# Mutating a helical minibinder against a DUF3168 domain-containing protein

## The starting design

The starting design is a 65-residue minibinder with three helices. The first two lie against strands and adjoining loops of its target, a DUF3168 domain-containing protein.

Target sequence: MITDTQWLLRAVTAELEQAGIAQCVTAPNVLTYEAALADLNQYPASVIFVLPGALNVSHDIEGGMPIKADISREVTLFISAAATGVPGGDMDTANHMTDRVLQKLMWNSLGQDGLVICKPRTAAPLSIVWEDAPGRAVWTMTVEVTSFETEF

Starting binder sequence: MTKYERLAAKGARRYLRAMRRRGRDMREAGRDVLGFYVRQFAPEPGFTAQDVRNMAAMVEELLAQ

Co-folded model of the target and the binder:
């Protein structure tokens, strides 16, 4: 469930792999965007990195049983077209990949029959840092994943 | 039926079945699951008061089963 970070990242990865957009890399231990970007250089083809994001809890966990909460976790995606060696990279492909990711994840339940809900929230191309970099076009997307959890 | 209603119906059915199996207060379970979906959909521009009424009616139907 989404209270398990590893499960969540693998579940999102599985949905994106099913869509066949690009190879996916689950990166549960990445601490900074710079580290994630460095890891992208190990993958010359199109690739999607699935990274952990913020955790938010609402409707406080009750003492005793049942324990109930809305749990919201963010998952960060780096959606990268293949390396081109040309500054700016293949933005047309990165745009298309991002559109496909949006279509796949919007309202997706991650196999949980509506008890888990994915909502892509924001997406933006990575800015100036990549203009002079190794020719990758990359979008970052934040996906909010929410569930109503009982019995922690 | 809207996309909101379809998603909520699947999740509410699964949730309420689990709560009934566990012997929980079904009126509370119904309010809780309805509240969850209303909170998820309320920010969406196409979500209306009629959607809330439709989902409430669907939860009542599920509670009656």
């Amino acid at each position: 469930m989404i209270t398990d970070t590893q499960w969540l990242l693998r579940a999102v990865t599985a949905e994106l792999e099913q869509a066949g957009i690009a190879q996916c890399v689950t990166a549960p231990n990445v601490l900074t965007y710079e580290a994630a970007l460095a890891d992208l250089n190990q993958y010359p083809a199109s690739v999607i990195f699935v990274l952990p994001g913020a955790l938010n809890v609402s409707h406080d966990i009750e003492g005793g049983m049942p324990i109930k909460a809305d749990i919201s976790r963010e998952v960060t995606l780096f959606i990268s077209a293949a390396a081109t060696g040309v500054p700016g990279g293949d933005m047309d492909t990165a745009n298309h990949m991002t559109d496909r990711v949006l279509q796949k994840l919007m309202w997706n339940s991650l196999g949980q029959d509506g008890l888990v809900i994915c909502k892509p929230r924001t997406a933006a191309p990575l800015s100036i840092v990549w203009e002079d970099a190794p020719g990758r076009a990359v979008w970052t997307m934040t996906v909010e994943v929410t569930s109503f959890e009982t019995e922690f | 039926m809207t996309k909101y209603e379809r998603l909520a119906a699947k999740g509410a059915r699964r949730y309420l079945r689990a709560m009934r199996r566990r012997g929980r207060d079904m009126r509370e379970a119904g309010r809780d699951v309805l509240g969850f979906y209303v909170r998820q959909f309320a920010p969406e521009p196409g979500f209306t008061a009629q959607d809330v009424r439709n989902m409430a009616a669907m939860v009542e139907e599920l509670l009656a089963q």

All structures and binding effects described here come from computational prediction, not laboratory tests.

On the binder's first helix, K3 and Y4 rest against the target's W107, while K10 and R14 form salt bridges with its D113. On the second, F36 lies across the target's strands, Q40 hydrogen-bonds to its K119, and E28, D32 and R39 pair with its charged K68 and D70. Each design below mutates the incumbent, meaning the best binder so far, and is compared with it.

## F36->W

The binder's F36 contacts the target's D70, I117, T146, S147 and F148. Relative to the starting design, F36->W is predicted to make a better binder, and this design becomes the incumbent. Tryptophan gives up D70, keeps the other partners and reaches the target's L115. Its larger ring plausibly covers more of this nonpolar patch in the present pose.

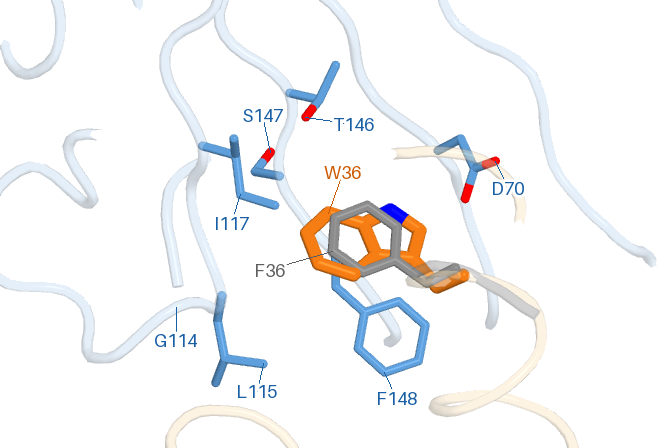
F36->W is shown with the old side chain in gray, the new one in orange and target residues, including L115, I117 and F148, in blue. In every panel, a dashed line is a polar contact in that particular model; only those that persist from model to model count as bonds in the text.

## G11->A + D32->V + Y37->F

The binder's G11 makes a backbone hydrogen bond with the target's D113, D32 pairs with its K68, and Y37 packs against its G114 and I117 while hydrogen-bonding to the G114 backbone. The binder bearing these mutations falls far below the incumbent in prediction. No reliable pose emerges. Losing a charge and a hydroxyl could each matter, as could crowding at position 11.

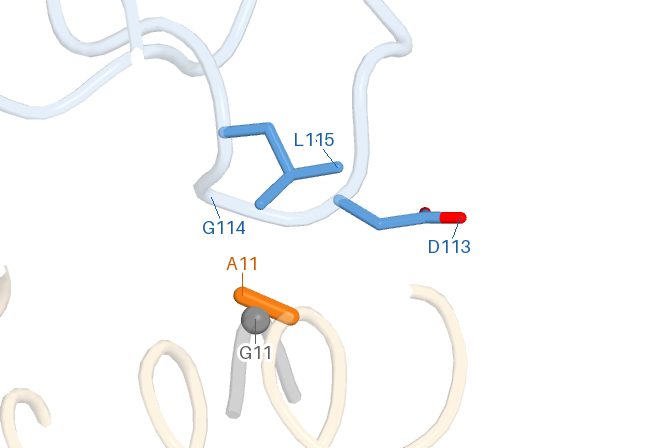
G11->A is shown beside the target's D113, G114 and L115.

## R22->K + R39->E + E44->V

The binder's R22, R39 and E44 form salt bridges with the target's E151, D70 and R121, respectively, and E44 also touches its W107. The modelled interface after these mutations is far less stable, with no dependable placement of the binder. Lysine preserves its charge, so the likelier causes are glutamate facing the acidic D70 and valine's inability to pair with R121.

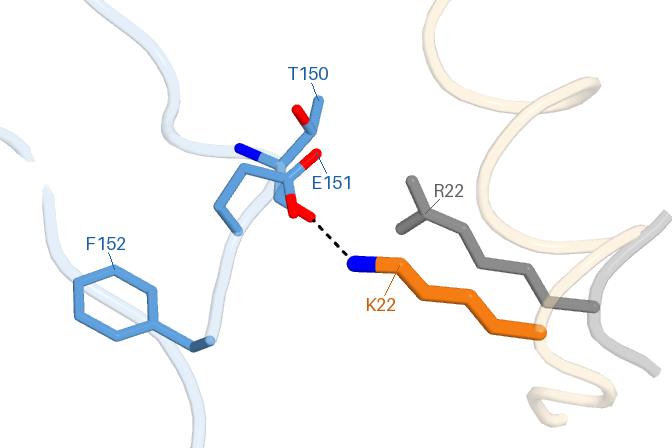
R22->K is shown near the target's T150, E151 and F152.

## K10->Q + R14->L + E28->D

The binder's K10 and R14 both pair with the target's D113, R14 also touches its L115, and E28 pairs with its K68. This variant is dropped, being predicted to bind far worse. Q10 only grazes D113, L14 packs there without a charge, and the shorter D28 finds no lasting partner. The binder's R24 and D32 also lose salt bridges, suggesting a broad loss of electrostatic support.

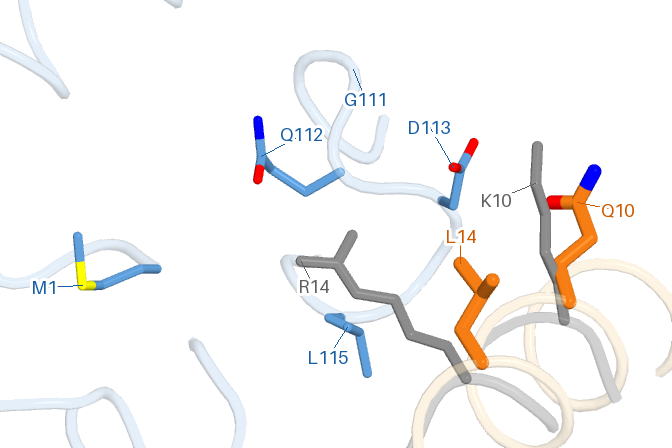
R14->L and K10->Q are shown near the target's Q112, D113 and L115.

## L7->H

The binder's L7 packs against the target's G114 and I117. Relative to the incumbent, L7->H makes a poorer predicted binder. Histidine keeps the same neighbors, so the contacts alone do not explain the decline. In this pose, a polar ring may suit I117 less well than leucine does.

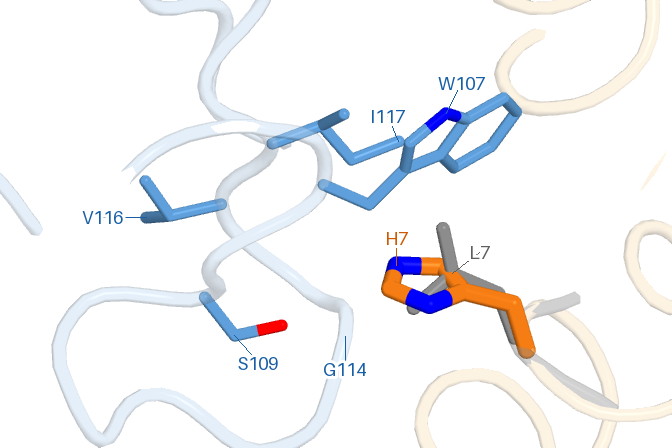
L7->H is shown with the target's W107, G114 and I117.

## G11->E

The binder's G11 lies close enough to the target's D113 for their backbones to hydrogen-bond. The binder bearing G11->E alone is predicted to underperform the incumbent by a wide margin. Its placement becomes uncertain. This close approach probably leaves little room for a side chain, particularly an acidic one next to D113.

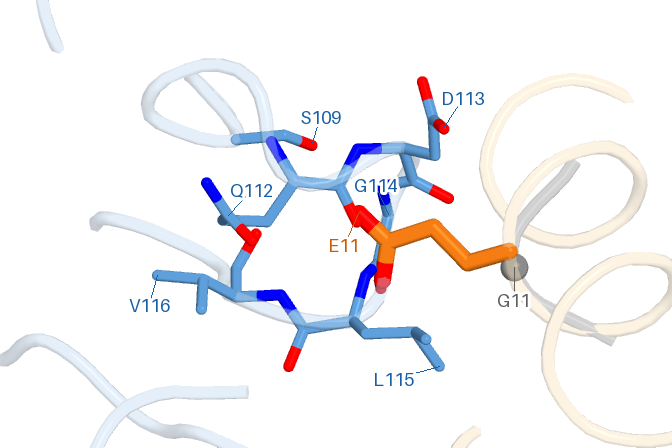
G11->E is laid onto the earlier design's pose, near the target's S109, D113 and G114.

## K3->I + D32->E + Q40->E

The binder's K3 touches the target's W107, D32 pairs with its K68, and Q40 packs on its I117 and hydrogen-bonds to its K119 and T146. The interface after these mutations is computed to be much less stable, and no convincing complex forms. Glutamate at 40 lacks the amide's hydrogen-bond donor and brings negative charge near the target's D70, though the other mutations may share responsibility.

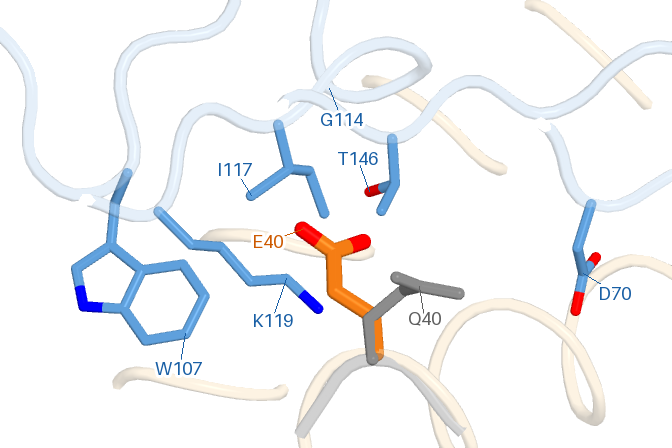
Q40->E is overlaid on the earlier design's pose, among the target's D70, I117, K119 and T146.

## G11->Y + F41->Y + E44->L

The binder's G11 meets the backbone of the target's D113, F41 packs against its W107 and I117, and E44 touches W107 and pairs with its R121. The variant is rejected, with far weaker predicted binding and no trustworthy pose. A bulky tyrosine at 11 fits the idea that this pose is cramped there, but the lost salt bridge and the extra hydroxyl at 41 are also candidates.

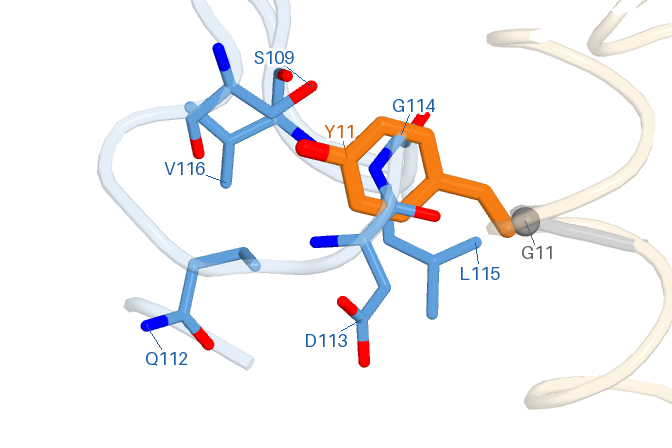
G11->Y is superposed on the earlier design's pose, beside the target's Q112, D113 and G114.

## A8->F + W36->F + D51->T

The binder's A8 and D51 have no persistent target contacts, while W36 covers the target's L115, I117 and T146 through F148. Relative to the incumbent, these mutations make a better predicted binder, and all three are carried forward.

The pose shifts. The restored F36 keeps tryptophan's partners and adds the target's V116. The binder's L7 moves from the target's G114 and I117 to its W107, R14 gains a hydrogen bond to the backbone of its Q112, and G11 loses its bond to D113. Neither F8 nor T51 settles against the target, so any effect they have is presumably indirect. The gain may come from the new seating, which cannot be assigned to one mutation.

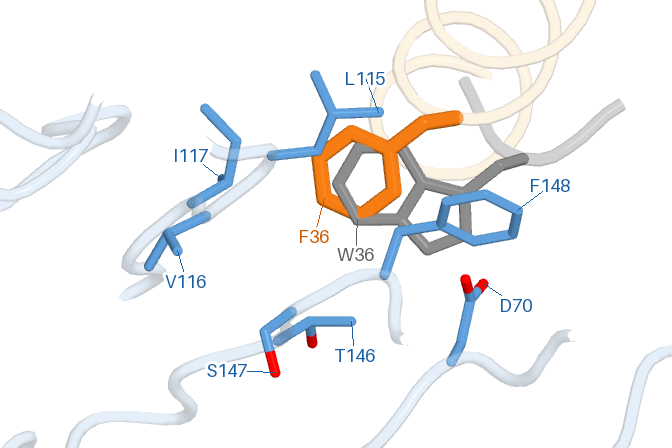
W36->F is shown against the target's L115, V116, I117 and F148.

## L7->F + R14->I + Y37->F

The binder's L7 now rests on the target's W107 and Y37 on its I117, while R14 hydrogen-bonds to its S109 and Q112 backbone and touches D113. The binder bearing these mutations underperforms the incumbent in prediction. Both phenylalanines retain their predecessors' packing, but I14 merely touches D113. The loss of arginine's hydrogen bonds is the most visible explanation.

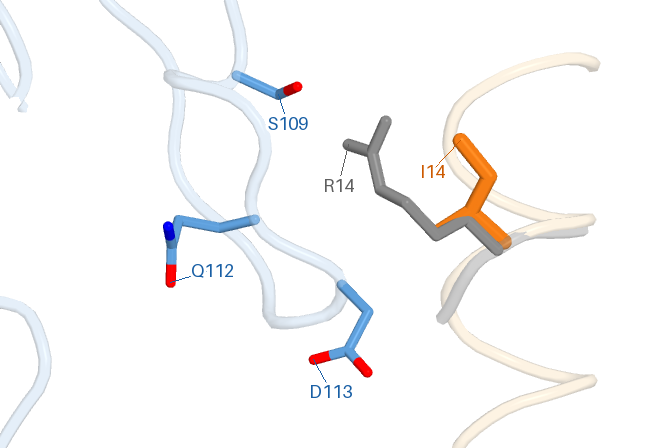
R14->I is shown with the target's S109, Q112 and D113.

## E28->D + D32->E + F36->L

The binder's E28 and D32 pair with the target's K68, D32 also touches its F148, and F36 spans the strand patch. The predicted interface after these mutations is far less stable. The binder shifts, D28 loses contact, and E32 packs against the target's I67 and K68 without a salt bridge. L36 reaches only D70 and F148. Side-chain length seems to matter even when charge or hydrophobicity is conserved.

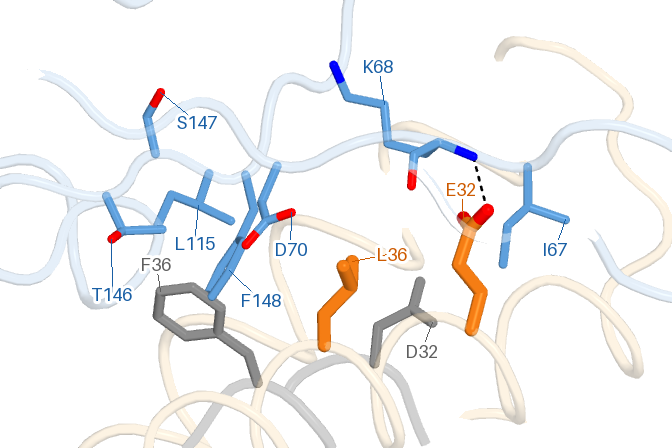
F36->L and D32->E are shown near the target's K68, D70 and F148.

## R27->D

The binder's R27, on the second helix, has no regular partner on the target. The R27->D variant brings neither gain nor loss in predicted binding, and the incumbent stays. D27 likewise makes no lasting contact, which probably explains why the charge reversal is tolerated. A salt bridge appears between the binder's R39 and the target's D60 without evident benefit.

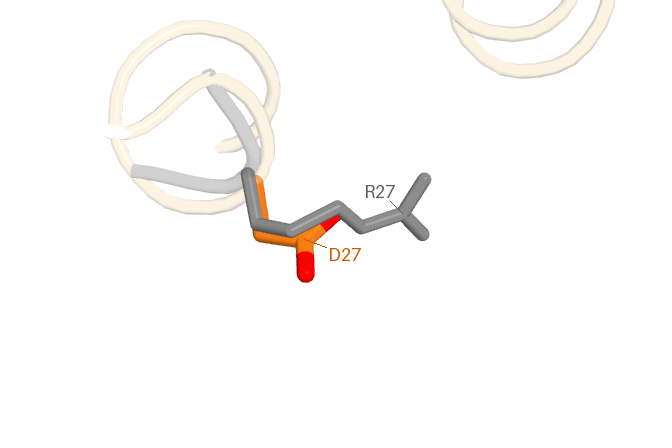
R27->D is shown with no target residue close enough to draw.

## R14->S + F36->L + F41->Y

The binder's R14 hydrogen-bonds to the target's S109 and Q112, F36 covers its strand patch, and F41 packs on its W107. Relative to the incumbent, these mutations make a far poorer predicted binder, without a credible pose. Shortening the side chains at 14 and 36 plausibly weakens both helices' grip at once, while the role of Y41 remains unresolved.

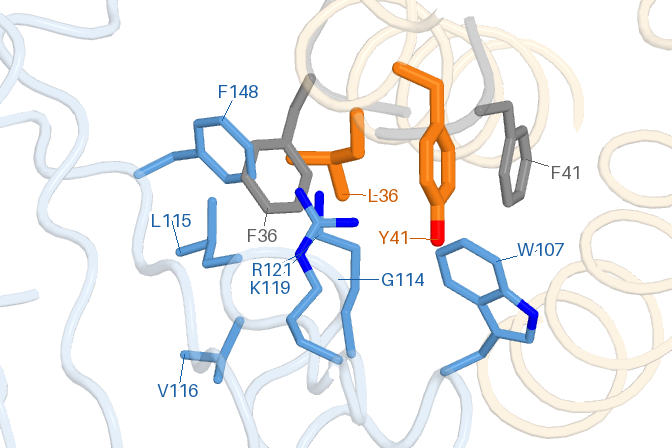
F36->L and F41->Y are shown with the target's W107, L115 and F148.

## L7->H + G11->E + T51->D

The binder's L7 packs on the target's W107, while G11 and T51 make no sustained contact. The binder bearing these mutations is predicted to outperform the incumbent and replaces it.

H7 packs on W107 and hydrogen-bonds to its backbone, E11 brushes the target's S109, and D51 remains out of contact. The binder's K3 and Y4 now reach W107, and R14 gains a bond to the target's D113 backbone, although the binder's Y37 and E44 lose some packing.

L7->H and G11->E each lowered predicted binding in the earlier pose. The intervening shift plausibly gave histidine a hydrogen-bond partner and freed room at position 11, though the individual contributions are not isolated.

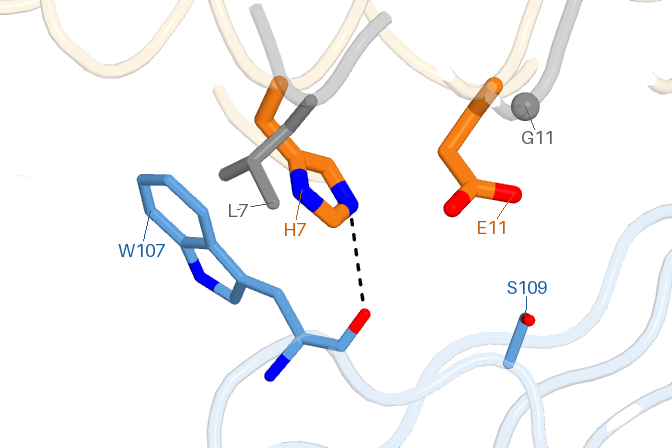
L7->H and G11->E are shown beside the target's W107 and S109.

## F8->Q + E11->P + Q40->L

The binder's F8 has no stable contact, E11 skims the target's S109, and Q40 hydrogen-bonds to its D70 and K119 amid packing on I117 and T146. The modelled interface after these mutations is much less stable. Q8 and P11 both reach the target's W107, but the binder's K3 and Y4 leave it and H7 loses its hydrogen bond. L40 keeps the backbone bond to K119 but cannot make the side-chain ones. Proline may also distort the first helix.

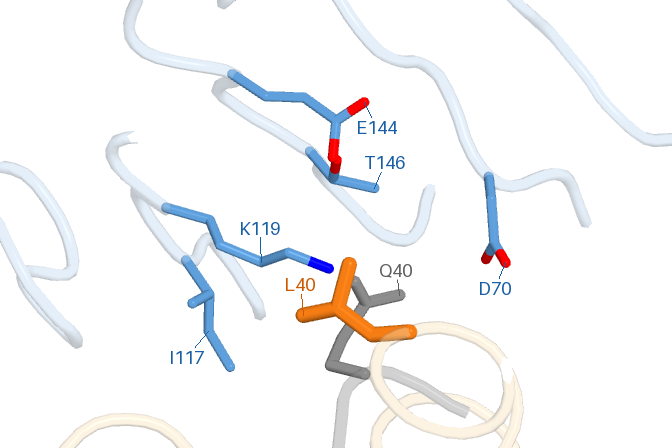
Q40->L is shown among the target's D70, I117, K119 and T146.

## A18->I + Y37->P + R39->E

The binder's A18 touches the target's D113, Y37 lightly contacts its L115 through I117, and R39 pairs with its D70. This variant is discarded, as it is predicted to bind far worse and has no well-defined pose. Proline probably disrupts the second helix next to F36, and E39 would repel D70, but neither effect is tested alone.

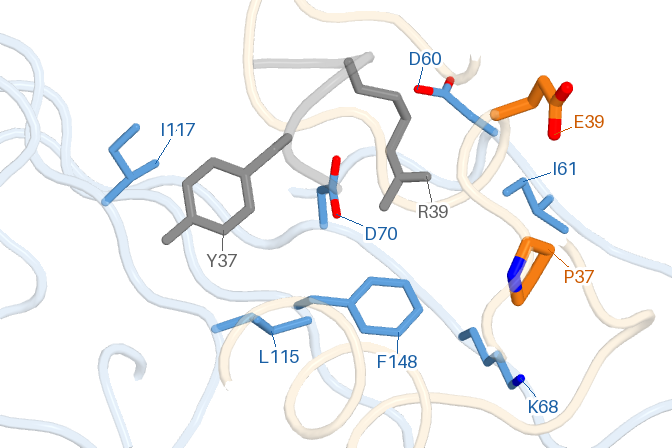
R39->E and Y37->P are laid onto the earlier design's pose, near the target's D70, L115 and I117.

## Q50->E

The binder's Q50 sits on the third helix without a steady target partner. Relative to the incumbent, Q50->E makes a roughly equivalent predicted binder and is not retained. E50 also stays clear of the target, so the added charge probably has little to act on.

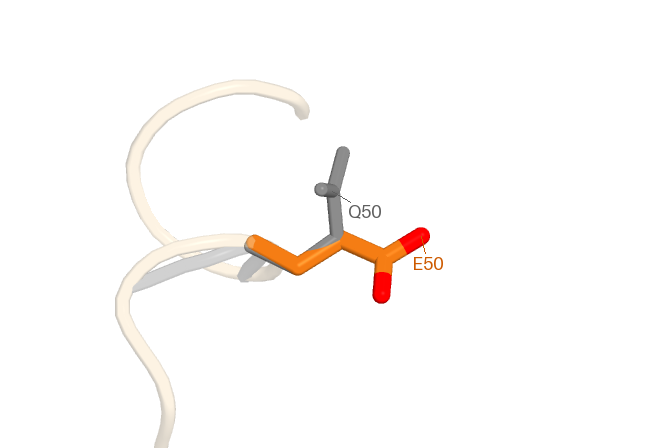
Q50->E is shown with no target residue near enough to include.

## R14->S + Y15->F + E28->R

The binder's R14 hydrogen-bonds to the target's backbone from Q112 to G114, Y15 packs on its G114 and L115, and E28 pairs with its K68. The binder bearing these mutations falls far short of the incumbent in prediction, with no secure placement. Serine is probably too short to replace arginine's bonds, and R28 would face a like charge. The cost of removing the hydroxyl at 15 is unknown.

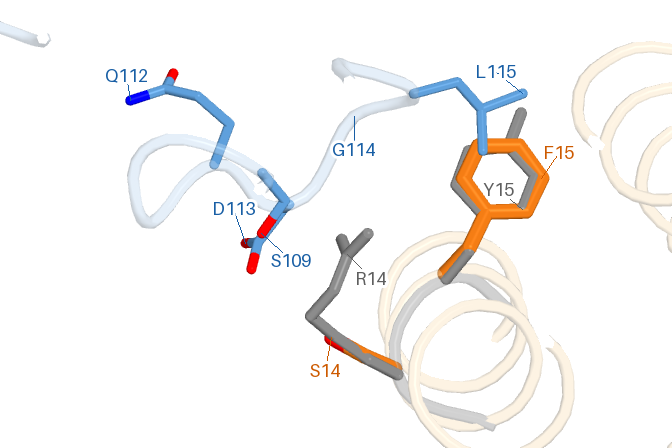
R14->S and Y15->F are overlaid on the earlier design's pose, beside the target's Q112 through L115.

## The final design and what the target favors

The best design is the one produced by L7->H + G11->E + T51->D. With positions 36 and 51 restored, it differs from the start by L7->H + A8->F + G11->E. It is predicted to bind far better than the start, with a confidently modelled interface.

Final binder sequence: MTKYERHFAKEARRYLRAMRRRGRDMREAGRDVLGFYVRQFAPEPGFTAQDVRNMAAMVEELLAQ

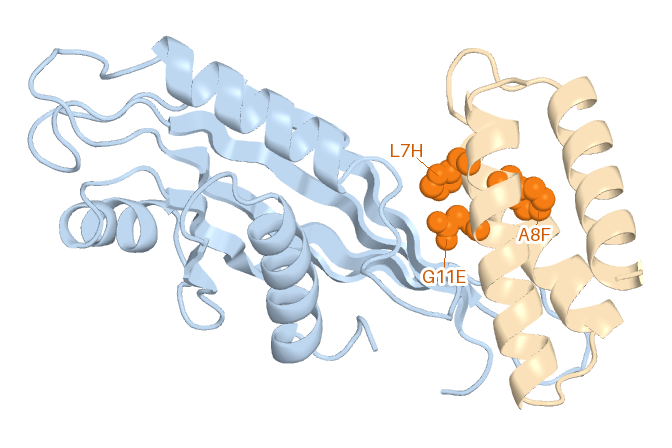
The final complex is shown with the target in pale blue, the binder in pale orange and side chains that differ from the start as orange spheres.

The predictions favor an aromatic residue at binder position 36, over the target's L115 through I117, T146 and F148, with phenylalanine serving in the final pose. Nearby, they favor glutamine at 40 to hydrogen-bond with the target's D70 and K119. The target's W107 is enclosed by the binder's K3, Y4, H7 and F41. The target's Q112 to G114 loop suits a long hydrogen-bond donor, the binder's R14, while the binder's R21 and R22 pair with D113.

Complementary charges complete the interface, with the binder's E28 and D32 facing the target's K68, R39 facing its D70 and E44 facing its R121. Binder positions 27 and 50 tolerate the acidic replacements tried.

The predictions disfavor reversing the paired charges, altering the length of the acids beside K68, shortening residues 14 or 36, and putting proline in the contacting helices, although all of this evidence comes from combined mutations. Preferences at positions 7 and 11 appear to depend on the pose: histidine and glutamate are unfavorable in the original seating but belong to the best predicted binder once the first helix has shifted.